Target, an IraD/Gp25-like domain-containing protein from Sandaracinus amylolyticus: MMRRGLFDRLESGARQIGEAESIVAHLHALLNARGIVDLTDLVHTLPDGMRSVELTIKKAIESHEPRLAQVSVRHLPGDDALRLDFQVQARLAADPRRALRLRTWVRLPGRFRVD

Starting antibody Fv: VH: DVQLQESGPSLVKPSQTLSLTCSVTGDSVALWAWSWIRKFPGNRLEYMGFVFDDENIHYNPSLKSRISITRDTSKNQYYLDLNSVTTEDTATYYCANDDLDYWGQGTLVTVSA VL: DIVLTQSPATLSVTPGNSVSLSCRASQSISDILHWYQQKSHESPRLLIKYASMLESGIPSRFSGSGSGTDFTLSINSVETEDFGMYFCQQEYSTLKTFGGGTKLEIK

Backbone model:
């Protein structure tokens, strides 16, 4: 079956890549795109500036992923001092009663992962 | 639209526990964070804390020994308990959502002997 | 704690004139400052997020500016419905704090 976008799935009713899978793939791309999320000045403020990091990620997602609304980003404690883990919750803009919950993390000074 | 409404006693005696309920419609308290804020006489606002889930709860340090914020997802409600109150806890108490863009109407709680 | 100092404490204005309200943070908070309006017997209403982003449904006569430590809420051509309390609020730290407020009243 050929992979299709969200509109194709809704119109055809055929099995397609899930909307959640498409969103996760896009979040992975946008969080790692040059100039979208810049934590350079914020990482030096940690731990006190953790809310600023959370809000920077939230703003990037809300600005570049229109299928999500009401994005919440919360830092999750972890054992690796060089890794920041975040829980992301959001509503689907097309159906606000549906929520997505996913995790993203970055290894400092590295790249984001989303799952 | 999300709606929040506070309920509970309007008068509490010193040394007792102040207990308030926030009833939420149009959203689920199982998701996102849910806040309590209070406004003292003289218009000073104080953020009291939030509940997000069992492992992500934050309290204002000035209240940490006295405050508890809990939720009941089956009733779609969340709660404030403030122990050992004094007259300085007299305030209007608000519940609010994560972004603080939806607030309840507020409930005045007076702490008086 | 991050302290927000609002000035003036009271601002008297004739409807139709423009005003600016100040909020100063005790440390840099980037642009992570929000503005609220509270009228008598009402709950706070969010006006502006992130110093300058006007919330949906808020009249365009409201605007915000600033970054770092100094922030301004501006109201062009004040209307009678605008009188009340105005609060700034920071979200830079996990502990959110509010300014002491500015009362906007009719002159």
């Amino acid at each position: 079956m050929m992979r299709r976008g969200l509109f194709d799935r809704l119109e055809s009713g055929a099995r397609q890549i899930g909307e959640a899978e498409s969103i996760v793939a896009h979040l992975h791309a946008l969080l790692n795109a040059r100039g979208i999320v810049d934590l350079t000045d914020l990482v030096h403020t940690l731990p006190d500036g953790m809310r600023s990091v959370e809000l920077t990620i939230k703003k990037a997602i809300e600005s570049h992923e229109p299928r999500l609304a009401q994005v919440s980003v919360r830092h999750l404690p972890g054992d690796d001092a060089l890794r920041l883990d975040f829980q992301v919750q959001a509503r689907l803009a097309a159906d606000p009663r549906r929520a997505l919950r996913l995790r993203t993390w970055v290894r400092l000074p590295g790249r984001f992962r989303v799952d | 639209d999300v709606q929040l409404q506070e309920s509970g006693p309007s008068l509490v005696k010193p040394s007792q526990t102040l207990s308030l309920t926030c009833s939420v419609t149009g959203d689920s308290v199982a998701l996102w964070a849910w806040s309590w804020i209070r406004k003292f006489p003289g218009n000073r606002l104080e953020y009291m804390g939030f509940v997000f889930d069992d492992e992500n709860i934050h309290y204002n340090p000035s209240l940490k020994s006295r405050i508890s914020i809990t939720r009941d997802t089956s009733k779609n409600q969340y709660y404030l308990d403030l122990n050992s109150v004094t007259t300085e806890d007299t305030a209007t108490y608000y519940c609010a959502n994560d972004d603080l863009d939806y607030w309840g109407q507020g409930t005045l709680v007076t702490v008086s002997a | 704690d991050i302290v927000l100092t609002q000035s003036p404490a009271t601002l008297s204005v004739t409807p139709g004139n423009s005003v600016s309200l100040s909020c100063r943070a005790s440390q840099s908070i980037s642009d992570i400052l929000h503005w609220y309006q509270q009228k008598s017997h009402e709950s706070p209403r969010l006006l502006i997020k992130y110093a300058s982003m006007l919330e949906s449904g808020i009249p365009s006569r409201f605007s915000g500016s600033g970054s770092g430590t100094d922030f301004t809420l501006s109201i062009n051509s004040v209307e009678t419905e605008d009188f009340g309390m105005y609060f700034c609020q920071q979200e830079y730290s996990t502990l959110k704090t509010f300014g002491g407020g500015t009362k906007l009243e009719i002159k």

The site had two parts. A target helix carrying Arg51, Leu55, Lys58 and Lys59 faced mainly the light chain, while strands carrying Arg74, Gln89 and Arg91 faced the heavy chain. Antibody residues are labelled heavy or light and numbered sequentially along each chain; unlabelled residues belong to the target. All structures and binding effects here were predicted by computation, and none was measured.

## Round 1: light 31

Light p.Asp31Pro, in CDR-L1, scored below the starting design, which remained the baseline. The aspartate had formed a salt bridge with Lys59. The variant could not be placed reliably, so losing that charge pair or constraining the loop are only possible explanations.

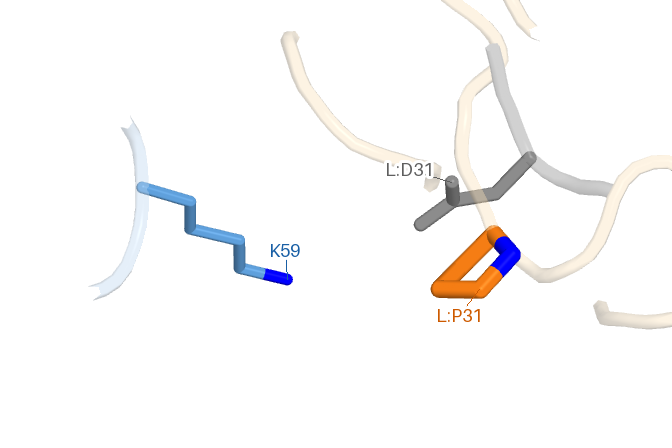
Light p.Asp31Pro, with the old side chain in gray, the new one in orange and target Lys59 in blue. Each close-up shows one of several predicted models, with close polar atoms joined by dashes; the text goes by what most predictions agree on, which may be fewer bonds.

## Round 2: heavy 31

Heavy p.Leu31Phe, in CDR-H1, scored above the baseline and was kept. Leucine had only grazed Gln89 and Ala99, whereas phenylalanine packed against both and against Arg101. The broader ring probably covered these strands better. That apparently outweighed heavy Trp32 losing its Ala99 contact and its hydrogen bond to the Gln70 backbone, and light Glu91 losing its packing against Leu55.

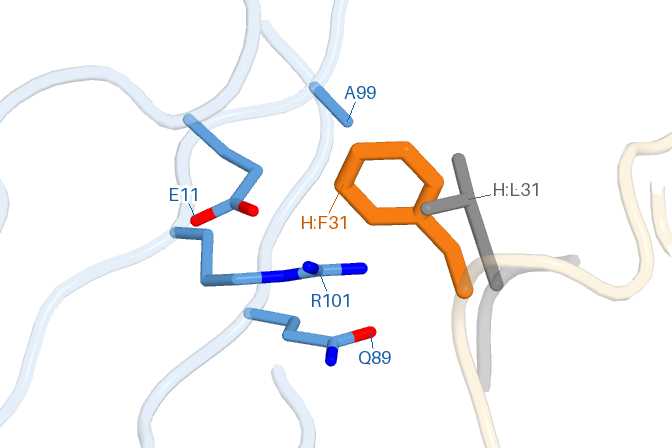
Heavy p.Leu31Phe with target Gln89, Ala99 and Arg101.

## Round 3: heavy 28

With heavy p.Ser28Leu, the design scored far below the baseline. This CDR-H1 serine had made no lasting target contact, and the variant had no dependable binding geometry, so the contacts did not explain the drop.

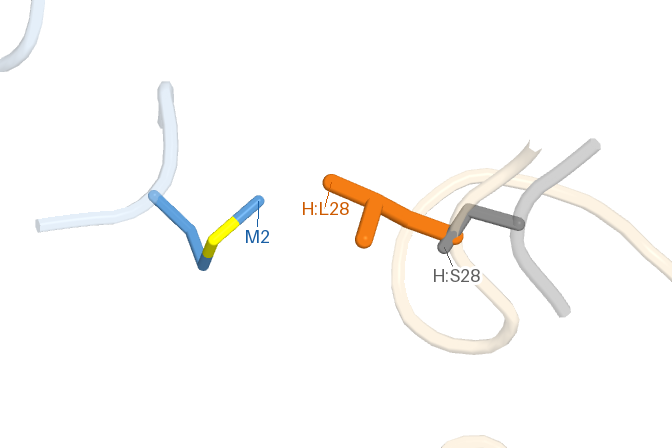
Heavy p.Ser28Leu with target Met2.

## Round 4: heavy 31, light 52, 91 and 94

Heavy p.Phe31Leu with light p.Ser52Asp, p.Glu91Tyr and p.Thr94Asn scored far below the baseline. No trustworthy complex emerged. The set removed both the new ring and the light Glu91 charge that paired with Arg51, either of which may have mattered. Light Ser52 and light Thr94 had had no stable target partners.

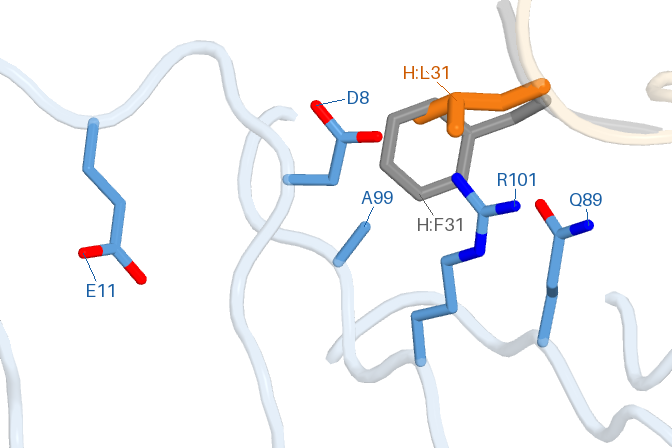
Heavy p.Phe31Leu with target Gln89, Ala99 and Arg101.

## Round 5: heavy 33

Heavy p.Ala33Tyr, in CDR-H1, came in far below the baseline. Alanine had just brushed Arg74. A much larger side chain may have been hard to accommodate in this background, but the model was too uncertain to show it.

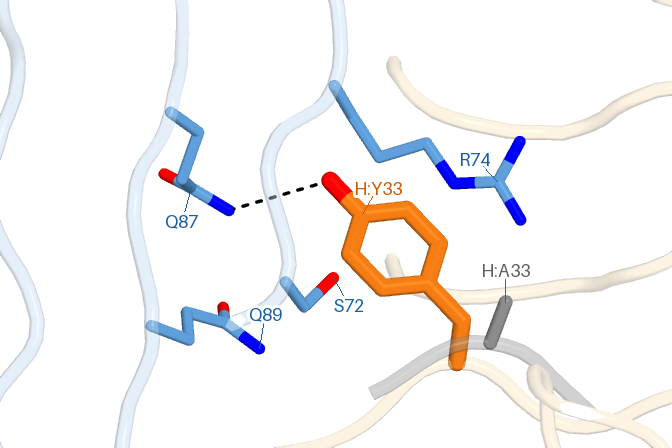
Heavy p.Ala33Tyr with target Ser72, Arg74, Gln87 and Gln89.

## Round 6: heavy 33 and 102, light 32 and 94

Heavy p.Ala33Tyr and p.Tyr102Arg, together with light p.Ile32Asp and p.Thr94Tyr, scored above the baseline, and all four were carried forward. Light Ile32 had rested against Ser52 and Leu55; aspartate kept the Leu55 contact and added a salt bridge to Lys59, suiting the basic helix. In CDR-L3, light Tyr94 reached where threonine had not, lying against Arg51 and Glu54 and hydrogen bonding to the latter.

Heavy Tyr33 now packed against Arg74 as heavy Phe52 gave up that contact, while heavy position 102 had no steady target contact before or after. No single replacement could be credited, but the contrast with round 5 suggested that tolerance of heavy Tyr33 depended on its companions.

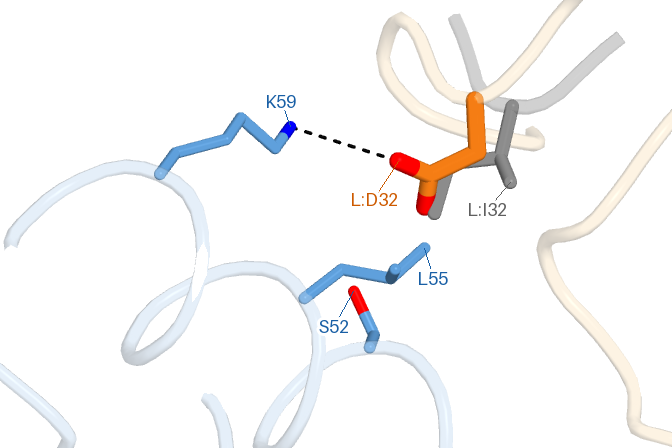
Light p.Ile32Asp with target Ser52, Leu55 and Lys59.

## Round 7: heavy 33, light 50, 93 and 94

Combining heavy p.Tyr33Val with light p.Tyr50Arg, p.Ser93Asn and p.Tyr94Lys scored far below the baseline. Three contacting tyrosines went at once, including light Tyr50, which had covered Leu55 and Lys59; light Ser93 had only skimmed Arg51. Lost packing and added positive charge near a basic helix were plausible causes, though no reliable arrangement was predicted.

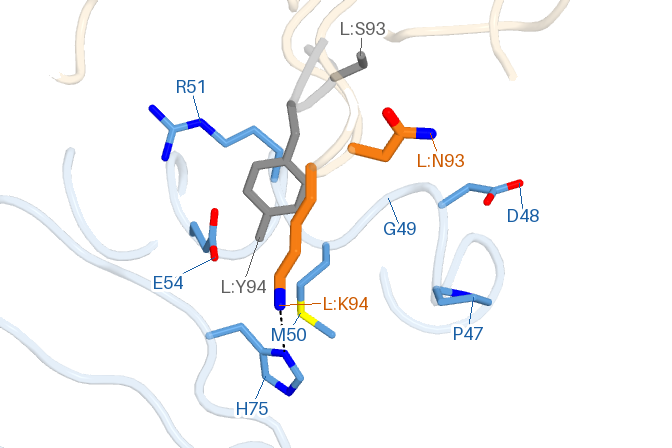
Light p.Tyr94Lys and p.Ser93Asn with target Asp48, Met50, Arg51 and Glu54.

## Round 8: light 30

Light p.Ser30Arg scored above the baseline and became part of it. Serine had made no consistent contact from this CDR-L1 position. Arginine packed against Leu42 and hydrogen bonded to Ser52 and Thr56, although light Asp32 lost its salt bridge to Lys59. Reach and hydrogen-bond donors probably made a positive residue useful here, where its partners were uncharged.

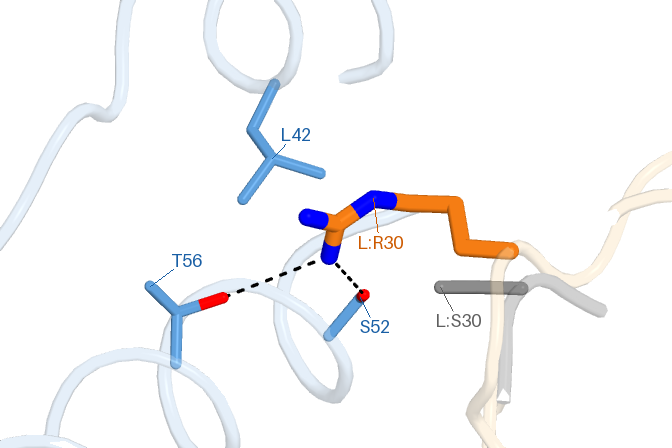
Light p.Ser30Arg with target Leu42, Ser52 and Thr56.

## Round 9: heavy 31 and 33, light 32 and 92

Heavy p.Phe31Leu and p.Tyr33Ala plus light p.Asp32Ile and p.Tyr92Leu put the score far below the baseline. Both smaller heavy residues made only glancing contact with the strands. Light Ile32 kept Leu55 but lost the hydrogen bond to Ser52, and light Leu92 traded packing against Gly49 and Ser52 for a backbone hydrogen bond to Ser52. Light Arg30 also lost its hydrogen bonds, so the cost may have been spread across both chains.

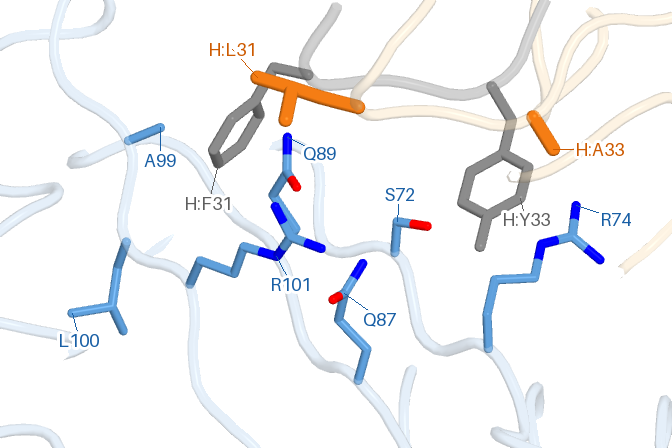
Heavy p.Phe31Leu and p.Tyr33Ala with target Arg74, Gln89, Ala99 and Arg101.

## Round 10: light 93

Light p.Ser93Thr scored about level with the baseline and was not kept. Serine had grazed Arg51, and threonine grazed Asp48 as well, consistent with a conservative change at the interface margin.

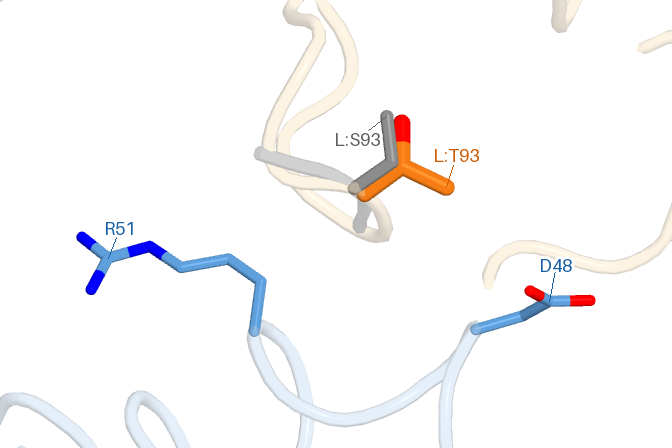
Light p.Ser93Thr with target Asp48 and Arg51.

## Round 11: heavy 32 and 52, light 30 and 50

A variant carrying heavy p.Trp32Ile and p.Phe52Ala with light p.Arg30Leu and p.Tyr50Ala scored far below the baseline. Heavy Trp32 had spanned Ser72, Gln89, Ala90 and Arg91, of which isoleucine retained only Ser72. Heavy position 52 lost already faint contacts, light Leu30 could not supply arginine's hydrogen bonds, and light Ala50 scarcely reached Lys59. The smaller side chains likely left too much surface uncovered, even though light Asp32 regained its salt bridge.

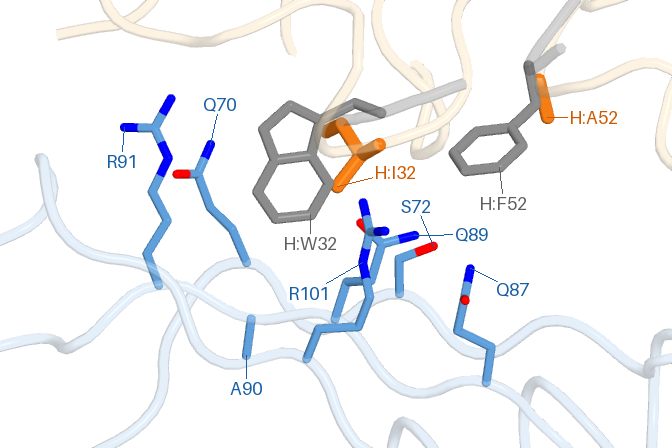
Heavy p.Trp32Ile and p.Phe52Ala with target Ser72, Gln87, Gln89 and Arg91.

## Round 12: heavy 52, light 32, 50 and 91

Heavy p.Phe52Arg with light p.Asp32Asn, p.Tyr50His and p.Glu91Asp also scored far below the baseline. Heavy Arg52 brought positive charge close to Arg74, the antibody shifted, and heavy Asp98 lost its salt bridge to that arginine. Light Asn32 lost the Ser52 contacts, while light His50 still packed against Leu55 and Lys59 and light Asp91 still paired with Arg51. Repulsion at Arg74 was a reasonable suspect, but was not tested alone.

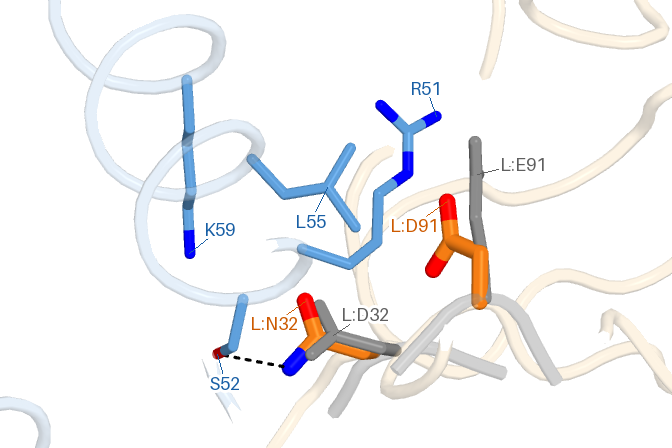
Light p.Glu91Asp and p.Asp32Asn with target Arg51, Ser52, Leu55 and Lys59.

## Round 13: light 50

On its own, light p.Tyr50Asp scored far below the baseline. The CDR-L2 ring had lain across Leu55 and Lys59, while aspartate hardly met Lys59. Heavy Asp99 lost its salt bridge to Lys58, although light Asp32 regained one to Lys59. Despite the nearby lysines, a short acid seemed a poor substitute for a ring against leucine and lysine's hydrocarbon stem.

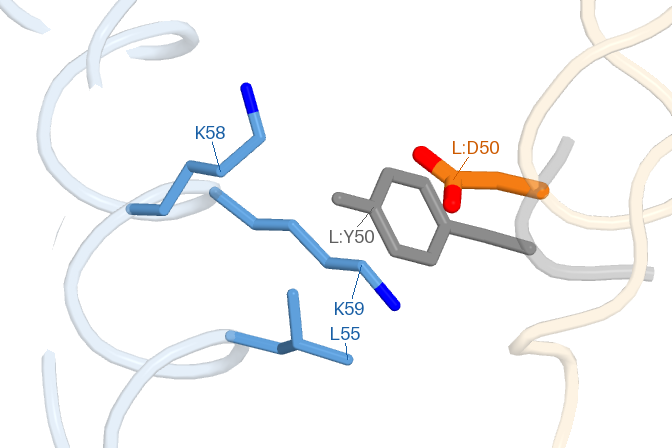
Light p.Tyr50Asp with target Leu55, Lys58 and Lys59.

## Round 14: heavy 28

Heavy p.Ser28Leu, made on the current baseline, scored roughly even with it and was not adopted. Neither side chain held a target contact. The difference from round 3 suggested a dependence on background that the contacts did not explain.

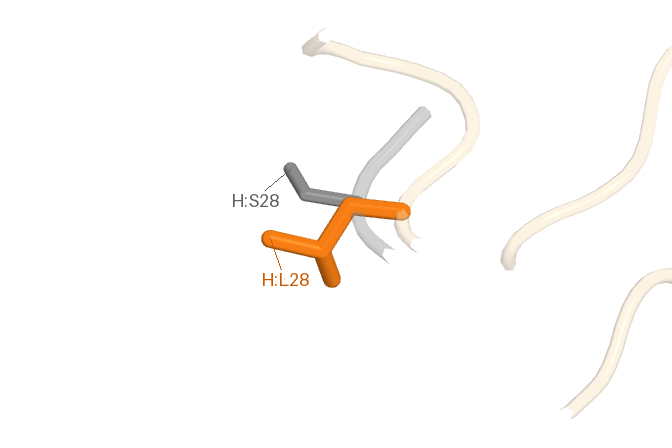
Heavy p.Ser28Leu, with no target residue near enough to draw.

## Round 15: heavy 31, light 30, 32 and 94

Heavy p.Phe31Leu alongside light p.Arg30Thr, p.Asp32Ile and p.Tyr94Arg scored far below the baseline. These replacements removed a ring from the strands and the side chains that hydrogen bonded to Ser52, Glu54 and Thr56. Those losses probably contributed, but the new complex was too uncertain to interpret.

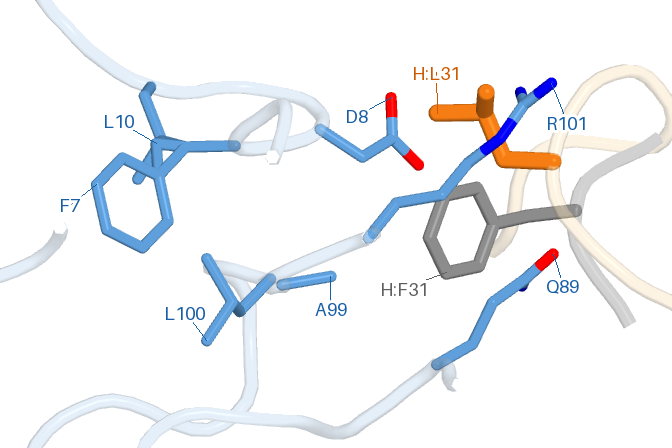
Heavy p.Phe31Leu with target Gln89, Ala99 and Arg101.

## Round 16: heavy 30

Heavy p.Ala30Gly left the score essentially unchanged, and the baseline stood. Alanine had only brushed Arg101 and glycine made no persistent contact, so the methyl group appeared to add little.

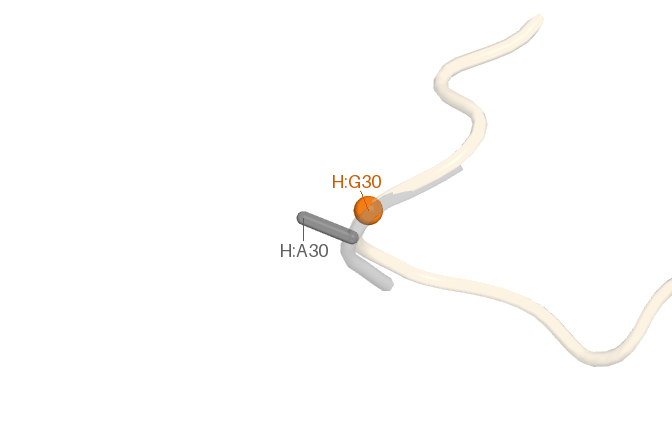
Heavy p.Ala30Gly, with no target residue close enough to show.

## What the predictions favored

The best design came from round 8: VH: DVQLQESGPSLVKPSQTLSLTCSVTGDSVAFWYWSWIRKFPGNRLEYMGFVFDDENIHYNPSLKSRISITRDTSKNQYYLDLNSVTTEDTATYYCANDDLDRWGQGTLVTVSA VL: DIVLTQSPATLSVTPGNSVSLSCRASQSIRDDLHWYQQKSHESPRLLIKYASMLESGIPSRFSGSGSGTDFTLSINSVETEDFGMYFCQQEYSYLKTFGGGTKLEIK

It carried heavy p.Leu31Phe, p.Ala33Tyr and p.Tyr102Arg with light p.Ser30Arg, p.Ile32Asp and p.Thr94Tyr. It scored far above the start, with moderate confidence in its modelled interface.

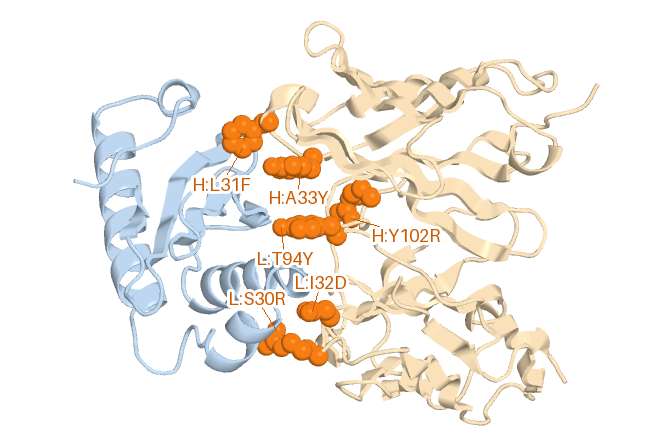
The final complex, with the target pale blue, the antibody pale orange and side chains differing from the start as orange spheres.

On the strands, the predictions favored large aromatics: heavy Phe31 and heavy Trp32 around Gln89, and, in a suitable background, heavy Tyr33 against Arg74. On the helix, they favored light Tyr50 over Leu55 and Lys59, light Tyr92 at Gly49 and Ser52, and hydrogen bonds from light Arg30, light Asp32 and light Tyr94. Single replacements gave the clearest support for heavy Phe31, light Arg30, light Asp31 and light Tyr50.

Acids met the target's positive charges, with heavy Asp27, Asp98 and Asp99 pairing with target Arg91, Arg74 and Lys58, and light Asp31 and Glu91 with target Lys59 and Arg51. For predicted binding, the things to avoid were proline at light 31, a short acid at light 50 and, judging only from combined replacements, shrinking the other contacting rings or placing positive side chains against Arg51, Lys59 or Arg74.